The starting design was a 113-residue nanobody, modelled against a patch of loops and short strand segments on an acyltransferase from Bacteroidota.

Target sequence: MKQILNKINSLFKSKKYETVPINFLILNFLFQRIFFINYFAKYSVHYTSRVSGSRNIVFNVNDPKILASFAASGGCYFSVFDNTILEIGDGTIWSYGVGIHTANHDFFNRDIYIRKSIKIGKNCWIGHGAVITAGVELGDNVTVGANSVVTKSFPNNVVIGGIPAKIIKELQL

Starting nanobody: QVQLQESGGGLVQPGGSLRLSCAASGTDFKKNFMGWYRQAPGKERELVASISSRGSPYYAESVEGRFTISRDNVKNTLYLQMNSLKPEDTAMYYCRDFYTDSWGQGTQVTVSS

Modelled complex:
């Protein structure tokens, strides 16, 4: 009890969580530590989201925008398989319902996984319900439209969307 | 200073092939998204193909199946293999480094009988 209260107080004083509603931090902590949901994540994860393979998710652990997305965007499903890495660049944000998966089942044998790392650049915005599939590399400042399925890699400064995602427009710097 | 130098353009008959090269210097080529753009007279510059640092390509619908982008990270060189060329592929072709937002001077491709 006392250690839980100390942990909660520490979260409230941290600038890295300044933009996250306090009730999310409390609920996330209870689910992660009491109910063992997202237990291995060393950061606050929204209690309705599932982050599998958090040890293989690489980002600036003090980045407040990435931390806020993990803590406040619910309904997300990240599955980061062993021998793969999900890399997330500074300032990237995502909405509710985002899926990120570093593996596919083999088309001819469901017991076999085809595993490929994913890289998301800096200052990306991943719209709600978007899905990013194995092997995708996104450059910096990429916007992913809501409910898009990203199966190809895309360069810096584009807006993509659709099923499968395509370039909608190029952004000017 | 980033330098991008295109080569391999020229005059070719419809159905022919050309291979464009872009030599890069002054940048950490192996880490950057690279791409080919083209601009026909009176038209906007359009993305033809791009390739990630790991070699994952993207192609515009107008060229998919006919063009192949590739990179050699040892030689710091970007390639565009253009097959089954059509008159509408006639344009100035530019190499772009997406990280530095740098462009080459371009190489002319002309497809005519």
């Amino acid at each position: 009890m006392k250690q839980i209260l100390n942990k909660i107080n520490s979260l409230f004083k941290s600038k890295k969580y300044e933009t996250v509603p306090i009730n999310f931090l409390i609920l996330n902590f209870l689910f992660q530590r009491i109910f063992f949901i997202n237990y291995f994540a060393k950061y606050s994860v929204h209690y309705t989201s599932r982050v599998s393979g958090s040890r293989n998710i690489v980002f600036n652990v003090n980045d407040p925008k990435i931390l806020a997305s993990f803590a406040a965007s619910g309904g997300c499903y990240f599955s980061v398989f062993d021998n793969t890495i999900l890399e997330i660049g500074d300032g990237t944000i995502w909405s509710y319902g985002v899926g990120i998966h570093t593996a596919n089942h083999d088309f001819f044998n469901r017991d076999i996984y085809i595993r490929k790392s994913i890289k998301i650049g800096k200052n990306c915005w991943i719209g709600h319900g978007a899905v990013i599939t194995a092997g995708v590399e996104l450059g910096d400042n990429v916007t992913v439209g809501a409910n898009s399925v990203v199966t190809k890699s895309f360069p810096n400064n584009v807006v993509i969307g659709g099923i499968p995602a395509k370039i909608i427009k190029e952004l000017q710097l | 200073q980033v330098q991008l130098q295109e080569s391999g353009g020229g005059l070719v008959q419809p159905g022919g092939s050309l291979r464009l090269s872009c030599a890069a210097s002054g940048t950490d080529f192996k880490k950057n998204f690279m791409g080919w753009y083209r601009q026909a007279p009176g038209k906007e510059r359009e993305l033809v193909a791009s390739i990630s640092s790991r070699g994952s390509p993207y192609y515009a619908e107008s060229v998919e199946g006919r063009f192949t982008i590739s990179r050699d990270n040892v030689k710091n060189t970007l390639y565009l293999q253009m097959n089954s060329l059509k008159p509408e592929d006639t344009a100035m072709y530019y190499c772009r480094d997406f990280y530095t937002d740098s462009w080459g001077q371009g190489t002319q491709v002309t497809v005519s009988s």

Residues are numbered sequentially along each chain, not by an antibody scheme. The binder's F33, in CDR1, lay across target residues E137, L138, G139, F154 and P155. CDR2 gathered S52, S53 and R54 around the target's E137, while the binder's framework Y37 and CDR3 R96 met the target's E170. All structures and binding outcomes here were computed predictions rather than measurements. Each trial was compared with the baseline, the best design up to that point.

## Trial 1: F33W

Tryptophan replaced the binder's F33, which rested against both the E137 and P155 loops of the target. The predicted outcome was a large loss of binding. No reliable pose emerged, perhaps because the larger ring could not fit.

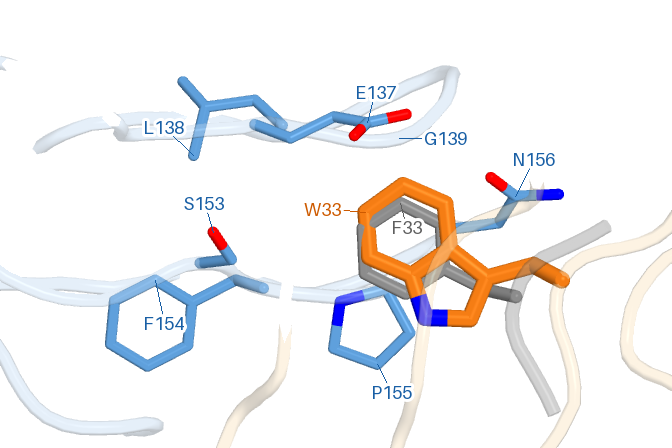
F33W is shown near target E137, F154 and P155, with the old side chain gray, the new one orange and target residues blue. Throughout, dashed lines are the polar contacts of just the one model drawn; a bond that most other predictions lack is treated as absent in the text.

## Trial 2: R54Y

The binder's R54, which formed a salt bridge with target E137, became tyrosine. This replacement severely compromised predicted affinity. The binder's placement became uncertain, plausibly because a neutral ring cannot supply arginine's charge pairing.

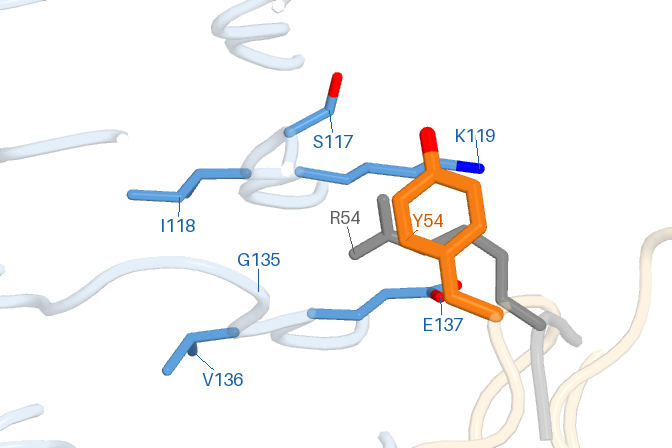
R54Y is shown with target S117, K119 and E137.

## Trial 3: S50Y

In CDR2, tyrosine replaced S50, a small residue tucked against target P155. Under S50Y, predicted affinity moved downward. New contacts could not be assigned, but an aromatic ring may have crowded the proline.

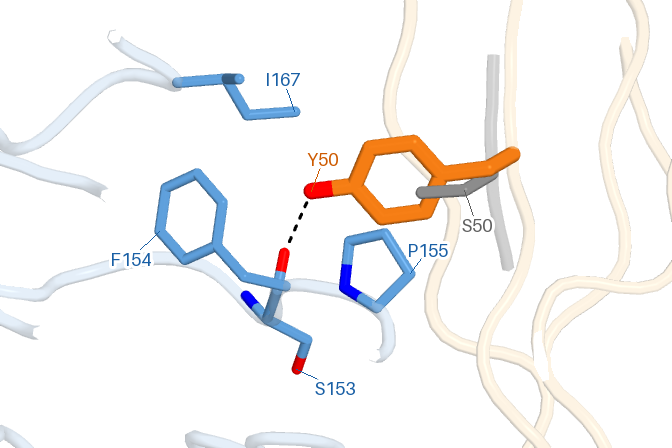
S50Y appears beside target S153, F154, P155 and I167.

## Trial 4: F33R

Arginine replaced the binder's F33, the ring contacting target L138, F154 and P155. The variant was predicted to be a much weaker binder than the baseline. It had no dependable pose, and a flexible, charged chain probably suited this largely nonpolar patch poorly.

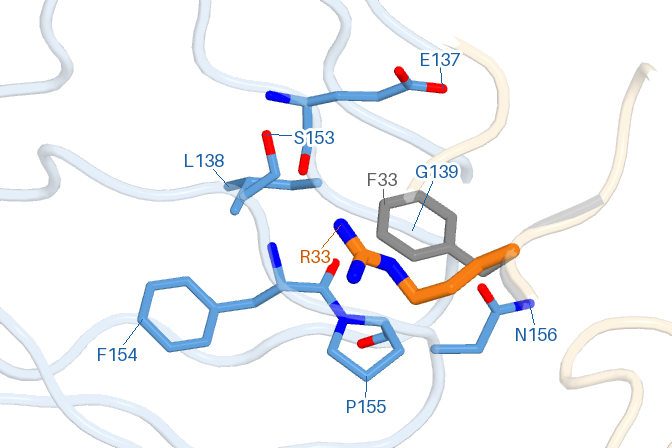
F33R is laid onto the earlier pose near target L138, F154 and P155.

## Trial 5: Y99S

In CDR3, Y99 only grazed target D140 and N156. Replacing it with serine was predicted to be beneficial for binding, and Y99S joined the baseline. S99 kept just a faint contact with N156. The contacts do not explain the gain, though the bulky ring may have been an awkward fit at the rim.

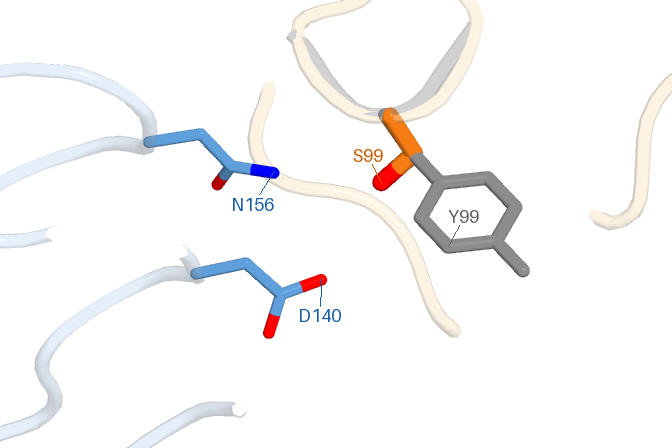
Y99S is shown with target D140 and N156.

## Trial 6: S50R

The binder's S50, against target P155, became arginine. The computed outcome was a steep loss of binding. The complex could not be placed reliably, and as with tyrosine, size was a likely problem.

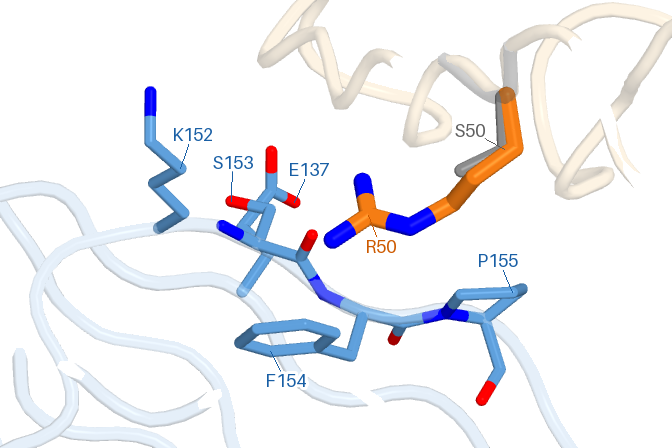
S50R is overlaid on the earlier pose beside target E137, F154 and P155.

## Trial 7: S52R

Arginine replaced the binder's S52, which nestled against target E137 and hydrogen-bonded to it. This sharply reduced predicted affinity and left no clear pose. Although arginine can pair with glutamate, it probably needed more room than the serine site offered.

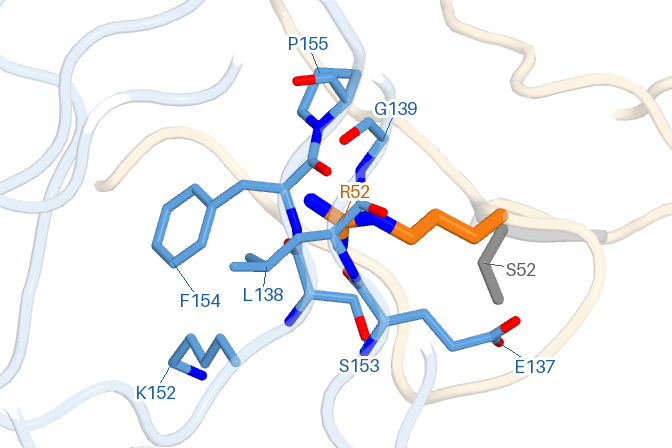
S52R is laid onto the earlier pose near target E137, L138 and S153.

## Trial 8: S50D and R54E

Two CDR2 residues became acidic: S50, beside target P155, and R54, the salt-bridge partner of target E137. Under S50D and R54E, modelled affinity fell steeply. No trustworthy pose remained. Repulsion from E137 is plausible, but the two effects could not be separated.

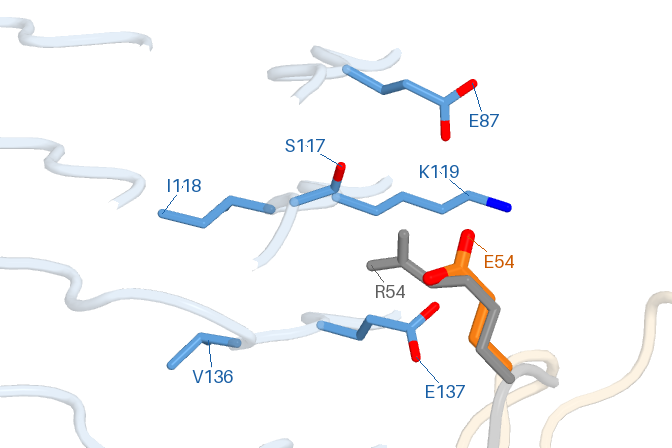
R54E is overlaid on the earlier pose with target E87, K119 and E137.

## Trial 9: F33R

F33R was applied to the baseline carrying S99, where F33 still spanned the target's E137 and P155 loops. The variant was again predicted to be a far weaker binder. Its contacts were unresolved, suggesting that the CDR3 change had not eased the need for nonpolar packing here.

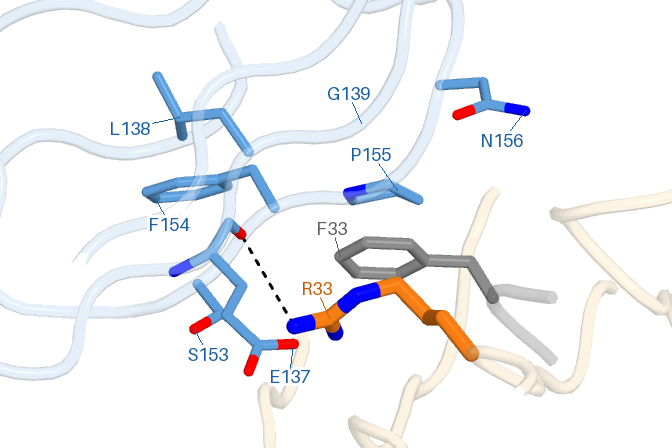
F33R appears with target E137, L138, F154 and P155.

## Trial 10: S52K and F98Y

Lysine replaced the binder's S52, hydrogen-bonded to target E137, and tyrosine replaced CDR3's F98, which leaned on target P155 and N156. Together they were predicted to be highly detrimental, with no settled pose. Lysine may have been too long, though the added tyrosine hydroxyl could also have contributed.

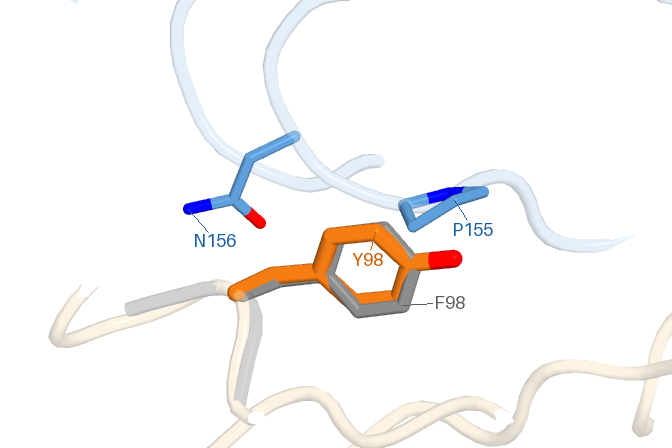
F98Y is laid onto the earlier pose beside target P155 and N156.

## Trial 11: R54Y

R54Y was made in the S99 baseline, where the binder's arginine both lay against target E137 and paired with its charge. The predicted outcome was once more a large loss of binding. The pose was uncertain, and the repeat supported a role for the salt bridge.

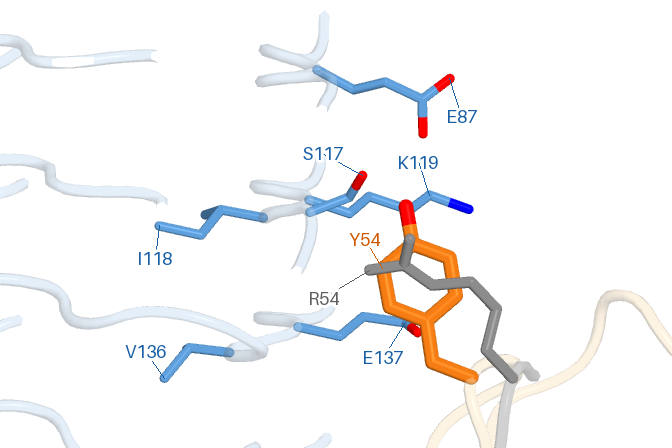
R54Y appears near target E87, S117 and E137.

## Trial 12: F33Y and Y58N

The binder's F33, over target L138 and P155, became tyrosine, while CDR2's Y58, against target F154 and I167, became asparagine. The pair badly compromised computed affinity and gave no reliable contacts. Burying a hydroxyl at position 33, losing the ring at 58, or both could have been responsible.

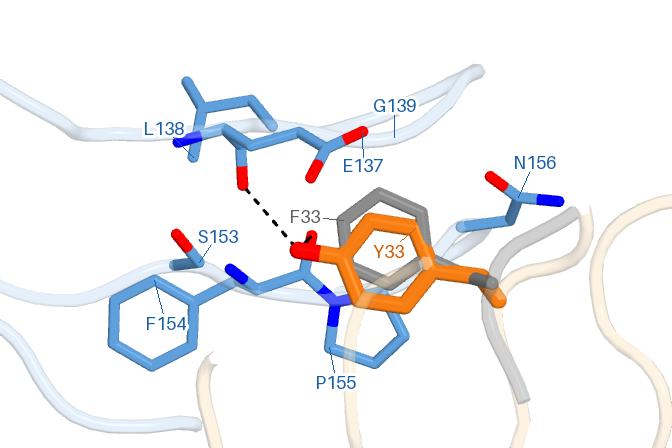
F33Y is shown with target L138, G139, F154 and P155.

## Trial 13: S56N

In CDR2, asparagine replaced S56, which hydrogen-bonded to target S153. Predicted affinity hardly moved, and the baseline kept serine. N56 bonded instead to the backbone of target G135, and the binder's R54 gained a salt bridge with target E87. The new polar contacts apparently about offset the old one.

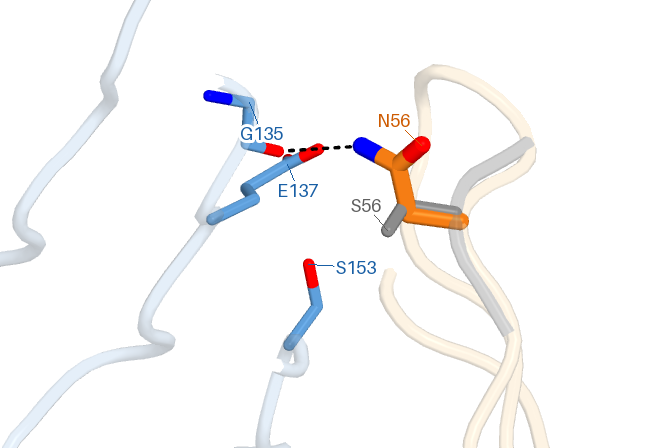
S56N appears among target G135, E137 and S153.

## Trial 14: F33D and Y58V

Aspartate replaced the binder's F33 and valine its Y58, two rings that shared contact with target F154. This variant was modelled as a much weaker binder, without a credible pose. An acid near target E137 and reduced aromatic packing were both possible causes.

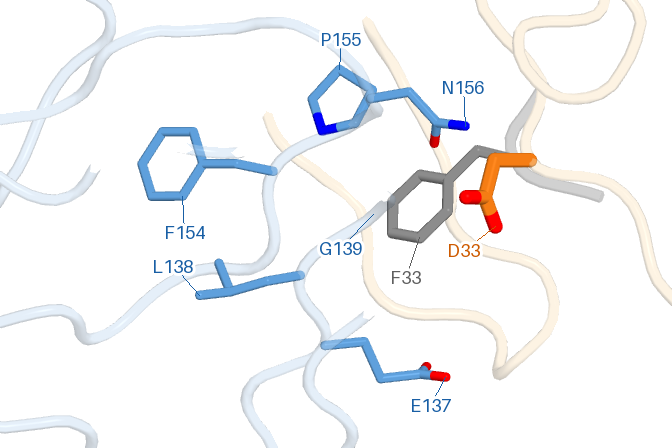
F33D is overlaid on the earlier pose near target E137, F154 and P155.

## Trial 15: D101N

In CDR3, D101 had no consistent contact with the target. Changing it to asparagine was predicted to benefit binding, so D101N was carried forward. N101 rested against L173, the last residue of the target sequence. A neutral amide may be easier than a charged carboxylate to place beside leucine.

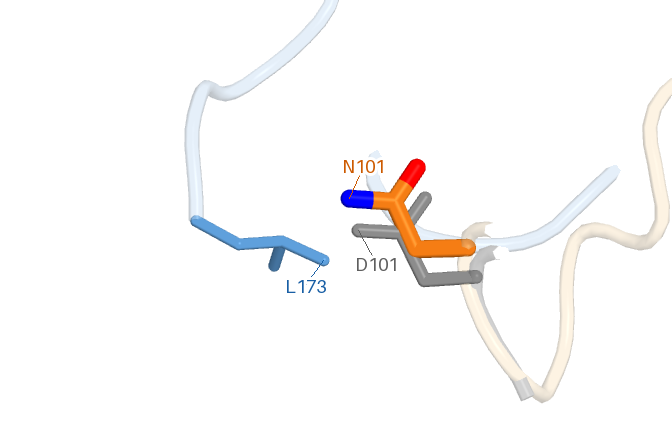
D101N is shown with target L173.

## Trial 16: S50T and S53A

Threonine replaced the binder's S50, beside target P155, and alanine replaced its S53, which hydrogen-bonded to target E137. The predicted outcome was a gain in binding, and both entered the baseline. T50 still touched P155, A53 only brushed E137, and the binder's Y58 gained a hydrogen bond to the backbone of target I167. Threonine's extra methyl may have improved the fit, but neither replacement was tested alone.

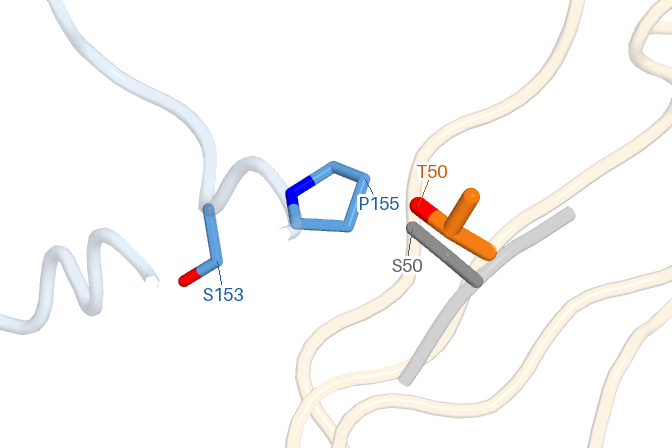
S50T appears beside target S153 and P155.

## Trial 17: A53N

The binder's A53, in light contact with target E137, became asparagine. This lowered predicted affinity, so alanine stayed. N53 still only skimmed E137, while the binder's F33 lost contact with target G139. The larger side chain may have shifted nearby packing without adding a bond.

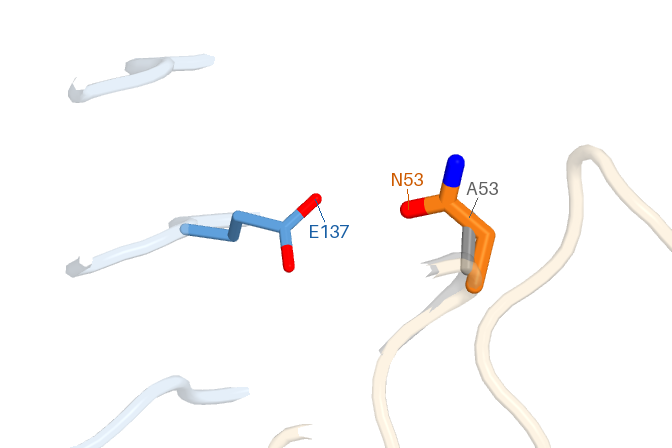
A53N is shown with target E137.

## Trial 18: S52R

S52R was applied to the baseline carrying T50 and A53, where S52 still hydrogen-bonded to target E137. Predicted affinity dropped sharply. The binder could not be positioned with confidence, again suggesting too little space for a long side chain.

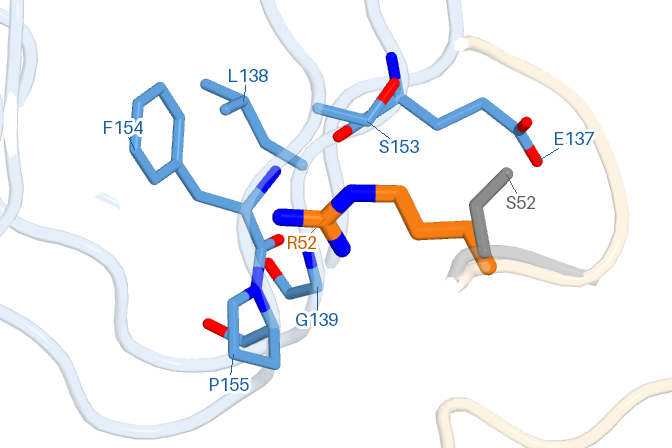
S52R is laid onto the earlier pose near target E137, L138 and P155.

## The resulting design

The best design came from trial 16 and carried S50T, S53A, Y99S and D101N. It was predicted to bind far better than the start, with a confidently modelled interface.

Final nanobody: QVQLQESGGGLVQPGGSLRLSCAASGTDFKKNFMGWYRQAPGKERELVATISARGSPYYAESVEGRFTISRDNVKNTLYLQMNSLKPEDTAMYYCRDFSTNSWGQGTQVTVSS

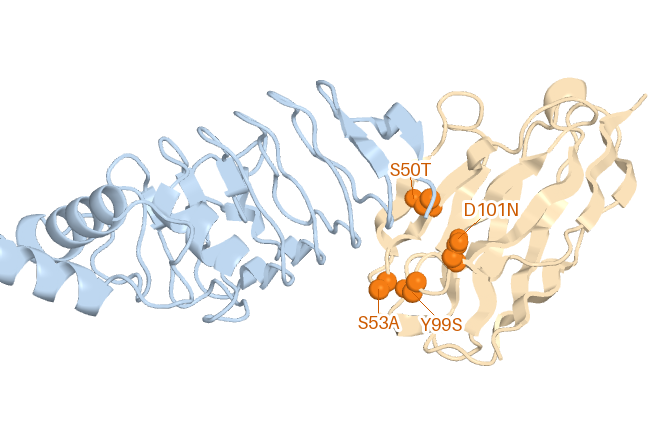
The whole final complex is shown with the target pale blue, the binder pale orange and side chains that differ from the start as orange spheres.

The predictions favored aromatic packing around the target's F154 and P155, supplied by the binder's F33, Y58 and F98. The case was clearest for phenylalanine at 33, since the other two were changed only in pairs. At the target's E137, they favored a small hydrogen-bonding serine at binder position 52 and a positive arginine at 54. The binder's Y37 and R96 held target E170 in both the starting and final models, but were never varied.

The predicted gains came from modest side chains around that core: threonine at 50 together with alanine at 53, serine at 99 and neutral asparagine at 101. Position 56 accepted serine or asparagine. For this target, the predictions argued against extra bulk or charge at 33, long or bulky residues at 50 and 52, asparagine at 53, and giving up the positive charge at 54.